# Side-chain swaps in a nanobody against PTS glucose transporter subunit IIA

The target was PTS glucose transporter subunit IIA from Enterococcus.

Target sequence: MIVLDGIFLYLKEGIKVFFYKKNKINLYNPVDGNVKFIDESTDPVFAQKLLGDGFIVEPQKGSIYSPVNGRVTTIFPTKHAIGLTTSNGDELLLHMGINTVEMKGDGFEIFTKENELVTQDTLLAEIDINKIKERGYSSEIIVVITKNEKDFVVLNNIGILPHSKEIGSLSNGM

Starting nanobody, numbered sequentially rather than by an antibody scheme: EVQLVESGGGLVQAGGSLRLSCVASGIDVRLYFMAWYRQPPGNERDWVATIIGGFTFYADSVKGRFTVSRDNAKNTLYLQMNSLEPEDTATYYCWDHDKKIWGQGTLVTVSS

Predicted complex (target, then binder):
């Protein structure tokens, strides 16, 4: 009997086989705004999925919520990015704006902490969209799955949507 | 006035190892979206690896053989290259994606 990630292979007379599938991981809109596919990102590195599959949101408001039920793993010192994990061990990067490390934290306020358990209703950050744009940066919110195990994003809802709305899921492309 | 200076390139036999360095000034490599690219002779630059904070990413062709890392005290980005193949021959460039600044490059030649 081999047990791997909860998969049980059990073989006896009158064969009975149990397969544990990974839990479905739902994705939620992190911010009131226009949900789009990752290939619409204005940054080619994100758009070409060099850092993994994901999605983007053009924010209409500055309150940023968790895109998953999971846990905060990293808060960047410049406050423009947050690392998250899911119950399946997926790793995500929530990147707020493009090149916004250059703001050195100005325009970003964090309301979570490392190791905090979070849900789609948990406020993670406030961003000043106007200041980001005034400084010449895109305010685009980028969510990418940083694990290289061929998981991909399925979006079931796109367009202008409220925060915390379920917009899709992670799928295993194996 | 961001400057990126690569070093550590050279001639190495197939199967060998080499570590490249990129010394940065004007930025904190811990915080910035940093990458390694390479340009094989007569070809375009290809992405090799990226480091953002504690997150690392690799091109399929180098996964398991190359490791990107940094030394915050020296403000230096590293590329450890193991199990080198002749196809890894290229000029390797350090890239700051946020500032859009290239280093001058360091040549790696892998002989068969």

All structures and all effects of sequence changes were inferred from computational predictions, not measured.

1. Tyr32Phe, in the nanobody's CDR1, was predicted to be damaging relative to the starting design, which served as the reference. The tyrosine had rested against Val101 and Glu102 in a target helix and formed a hydrogen bond to Glu102. Phenylalanine touched the same residues but had no hydroxyl to make the bond, suggesting that ring contact alone was not enough here.

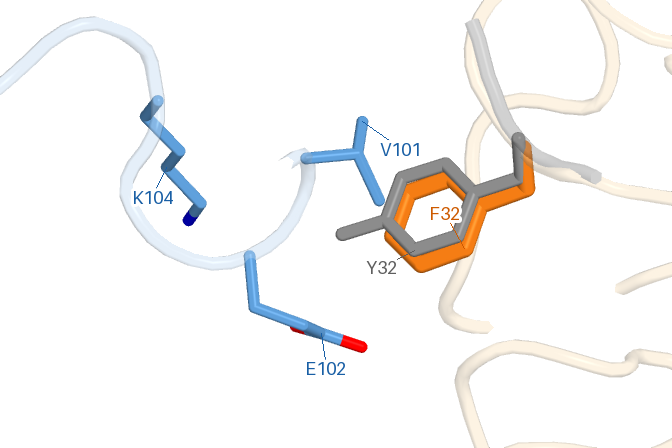
Tyr32Phe beside target Val101, Glu102 and Lys104, with the old side chain in gray, the new one in orange and target residues in blue. Each close-up shows one of several predicted models, with close polar atoms joined by dashes; the text counts only contacts that most of the models share.

2. Ile52Phe, in CDR2, gave a predicted loss. Isoleucine had leaned on target Phe76, and the larger ring reached further, to His80, Ala81, Leu93 and His95. Meanwhile, binder Phe33 traded target Val45 for His95, and binder Phe55 parted from Phe76. The extra bulk probably made its contacts at the expense of neighboring aromatic residues.

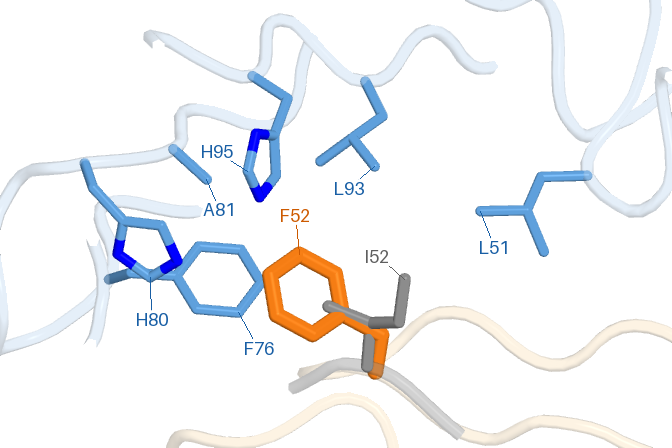
Ile52Phe among target Leu51, Phe76, His80, Ala81, Leu93 and His95.

3. Tyr32Gln was predicted to be tolerated, with no clear change, and the reference stayed as it was. Glutamine gave up the ring's packing against target Val101 and Glu102 but preserved a hydrogen bond to Glu102. Binder Asp98 also came against that glutamate, despite their like charges. Together with round 1, this pointed to the hydrogen bond as the more important feature of position 32.

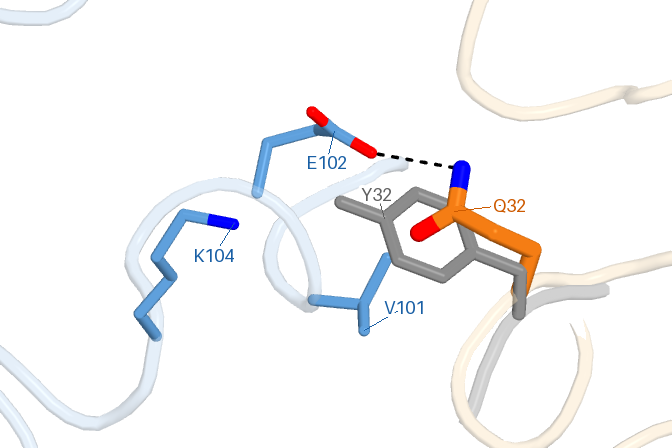
Tyr32Gln beside target Val101, Glu102 and Lys104.

4. Thr50Asn, in CDR2, was computed to be unfavorable. Threonine's contact with target Leu51 gave way to a hydrogen bond with the backbone of target Leu50. Binder Ile52 and Phe57 gained contacts along the same loop, while binder Phe55 lost target Phe76. A polar amide may have been a poor substitute for threonine's compact, partly nonpolar side chain against a leucine.

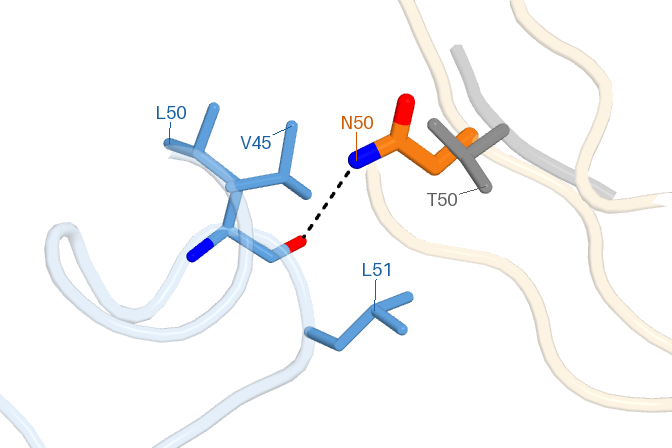
Thr50Asn near target Val45, Leu50 and Leu51.

5. Asp98Tyr, in CDR3, brought a large predicted loss. Aspartate had lain against target Val101, but the variant could not be placed reliably on the target, so its contacts offered no explanation. The site may have lacked room for a large ring, or depended on the small acidic group.

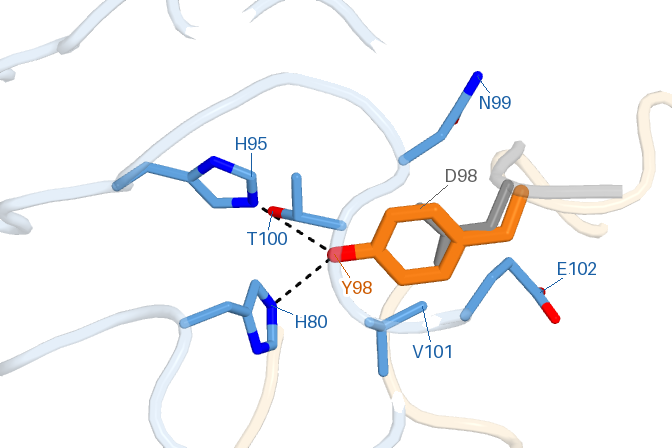
Asp98Tyr with target His80, His95 and Asn99 through Glu102.

6. With Gly53Asn, in CDR2, predicted affinity decreased. Glycine had only grazed target Phe76, whereas asparagine settled against it and formed a hydrogen bond to target Thr74. Binder Tyr32 also gained a hydrogen bond to target Lys104. These additions did not explain the loss, which may have reflected the backbone freedom given up with glycine.

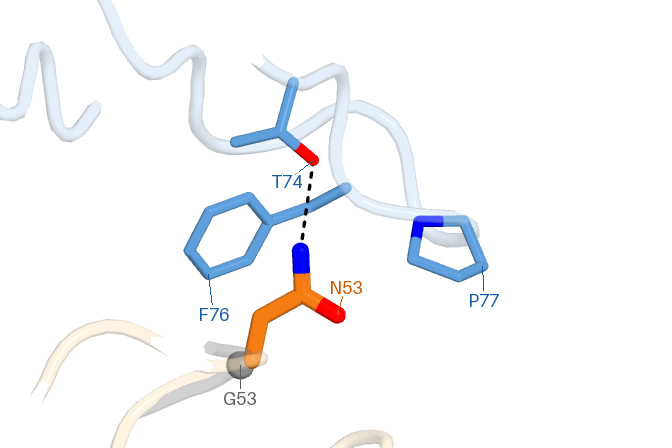
Gly53Asn near target Thr74, Phe76 and Pro77.

7. Ile52Val was predicted to be severely damaging. The swap trimmed just one carbon from the side chain that had met target Phe76, yet no dependable binding arrangement emerged. Since the larger phenylalanine had also been unfavorable, position 52 appeared to need a close match in size and shape as well as hydrophobicity.

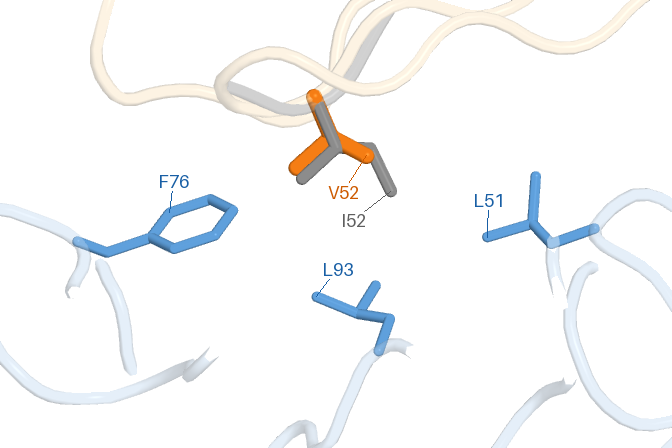
Ile52Val with target Leu51, Phe76 and Leu93.

8. Gly53Ser led to a predicted loss. Serine made fuller contact with target Phe76 than glycine had, so again the contacts did not account for the result. With both serine and asparagine disfavored, a plausible inference was that the CDR2 turn needed backbone angles most easily adopted by glycine.

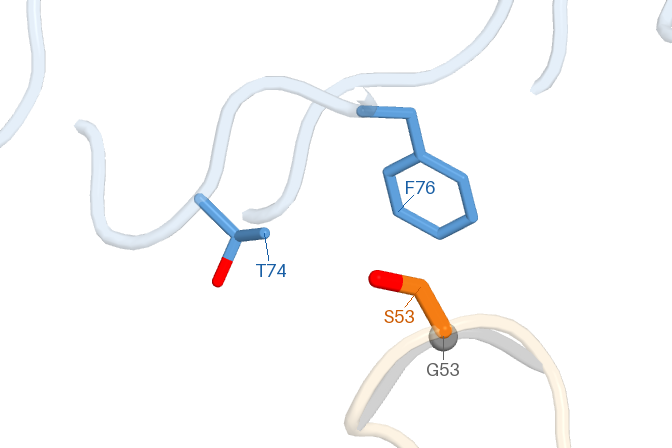
Gly53Ser beside target Thr74 and Phe76.

9. Predicted affinity decreased with Phe55Ile, in CDR2. The phenyl ring had spanned target Phe76, Gly83, Leu93 and Thr146, while isoleucine merely brushed Leu93 and Thr146. Although also hydrophobic, the shorter, branched side chain apparently could not cover a patch suited to a broad, flat ring.

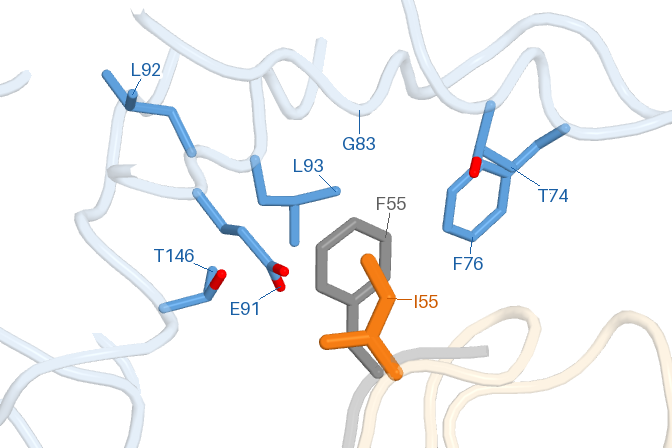
Phe55Ile among target residues including Phe76, Gly83, Leu93 and Thr146.

10. Phe57Trp, in CDR2, was predicted to be advantageous, and this design became the reference. Tryptophan retained phenylalanine's contacts with target Leu51 and Thr146 and added a hydrogen bond to the Leu51 backbone. An indole offers both a wide nonpolar face and an NH donor, which likely suited a loop presenting a leucine alongside an accessible carbonyl. The gain came despite binder Asp60 now lying near the like-charged target Glu149.

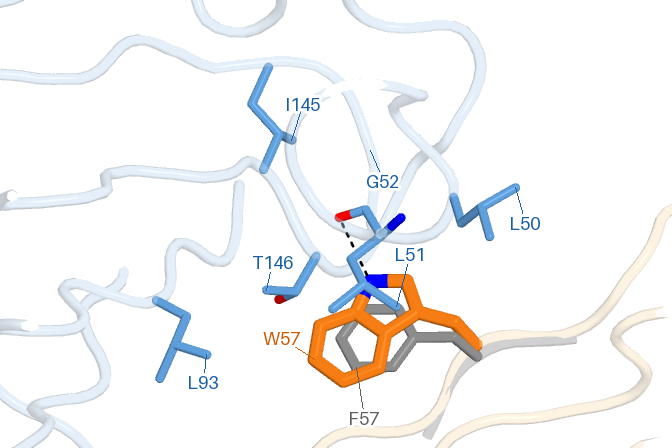
Phe57Trp with target Leu50, Leu51, Gly52, Leu93, Ile145 and Thr146.

11. Lys99Asn, in CDR3, was computed to be unfavorable against the new reference. Lysine had lain alongside target Glu102 and formed a salt bridge with it, whereas asparagine made only a hydrogen bond. The short, neutral amide seemingly could not replace the reach and positive charge of lysine.

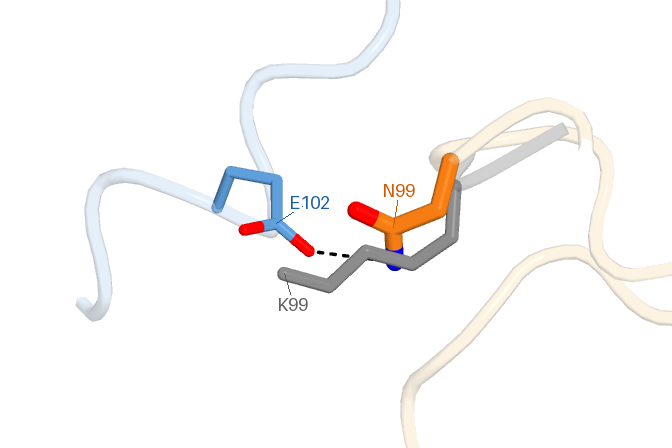
Lys99Asn beside target Glu102.

12. His97Asn, also in CDR3, produced a predicted loss. Both side chains formed a hydrogen bond to target Asp43, but only histidine also fitted closely against Asp43 and Val45. In contrast to position 32, keeping the bond was insufficient, which suggested that the ring's surface mattered too.

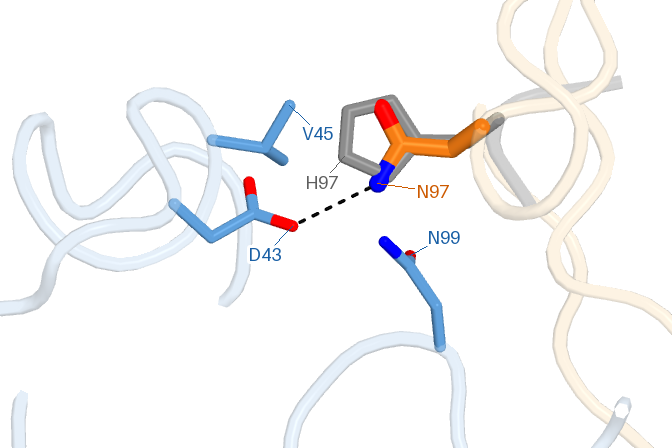
His97Asn near target Asp43, Val45 and Asn99.

13. With Leu31Tyr, in CDR1, predicted affinity increased, and the swap joined Trp57 in the reference. Leucine had contacted target Pro77, and tyrosine kept that contact while extending to Phe76. Aromatic rings associate well with both proline and phenylalanine, so broader coverage of this loop was the likely benefit.

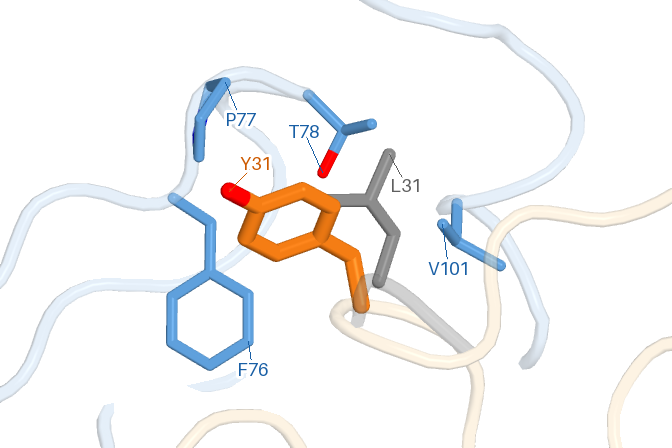
Leu31Tyr with target Phe76, Pro77, Thr78 and Val101.

14. Gly54Pro, in CDR2, was computed to be favorable and was carried forward with Tyr31 and Trp57. Glycine had made no consistent contact with the target, whereas the proline ring nestled against its Thr74 and Phe76. Proline may also have stiffened the loop in a suitable shape, though the swap could not separate that effect from the added contact.

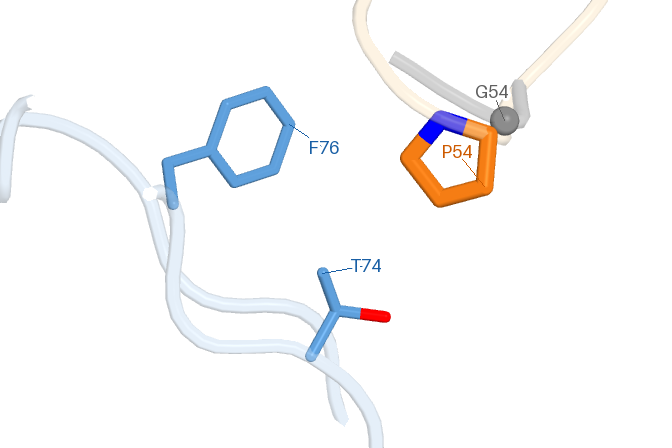
Gly54Pro beside target Thr74 and Phe76.

15. Trp57Val caused a large predicted loss, and the reference kept its tryptophan. Valine still touched target Leu51 but lost both the backbone hydrogen bond and the contact with Thr146. Binder Ile52 picked up target Leu51 and Leu93, while binder Phe55 lost Phe76. The like-charge encounter between binder Asp60 and target Glu149 disappeared, but any relief was apparently outweighed by removing the indole and rearranging its neighbors.

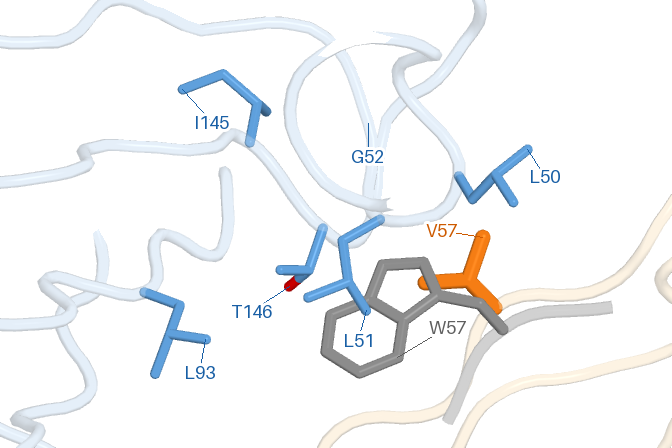
Trp57Val with target Leu50, Leu51, Gly52, Leu93, Ile145 and Thr146.

The best design overall was Leu31Tyr + Gly54Pro + Phe57Trp. It showed a large predicted gain over the start, and its interface was modelled with confidence.

Final sequence: EVQLVESGGGLVQAGGSLRLSCVASGIDVRYYFMAWYRQPPGNERDWVATIIGPFTWYADSVKGRFTVSRDNAKNTLYLQMNSLEPEDTATYYCWDHDKKIWGQGTLVTVSS

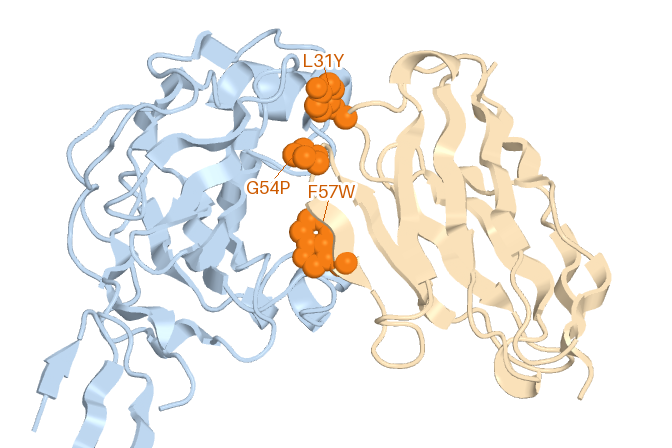
The whole final complex, with the target in pale blue, the nanobody in pale orange and the side chains of Tyr31, Pro54 and Trp57 as orange spheres.

The predictions favored a binder that covered the target's nonpolar surface around Leu51 and Phe76 with well-fitted side chains. On the binder, that meant tryptophan at 57 for packing and a hydrogen bond to the target backbone, phenylalanine at 55 for breadth, isoleucine at 52 for size, and threonine at 50. Binder Tyr31 and Pro54 extended the coverage around target Phe76. Binder Phe33 and Trp47 also met hydrophobic target residues, but were never varied.

At the target's acidic residues, the predictions favored a hydrogen-bond donor at binder position 32, either tyrosine or glutamine, and lysine at 99, both facing Glu102. Histidine at 97 suited target Asp43 and Val45. Aspartate was preferred to tyrosine at 98, and in the final model it formed a hydrogen bond to target Asn99.

The predictions disfavored resizing binder Ile52, replacing Gly53, exchanging the rings at 55 or 57 for smaller branched side chains, and removing the donor at 32 or the charge at 99. Added contacts were not a sufficient guide: the favored swaps enlarged the interface while preserving existing contacts, and even that did not help at Gly53.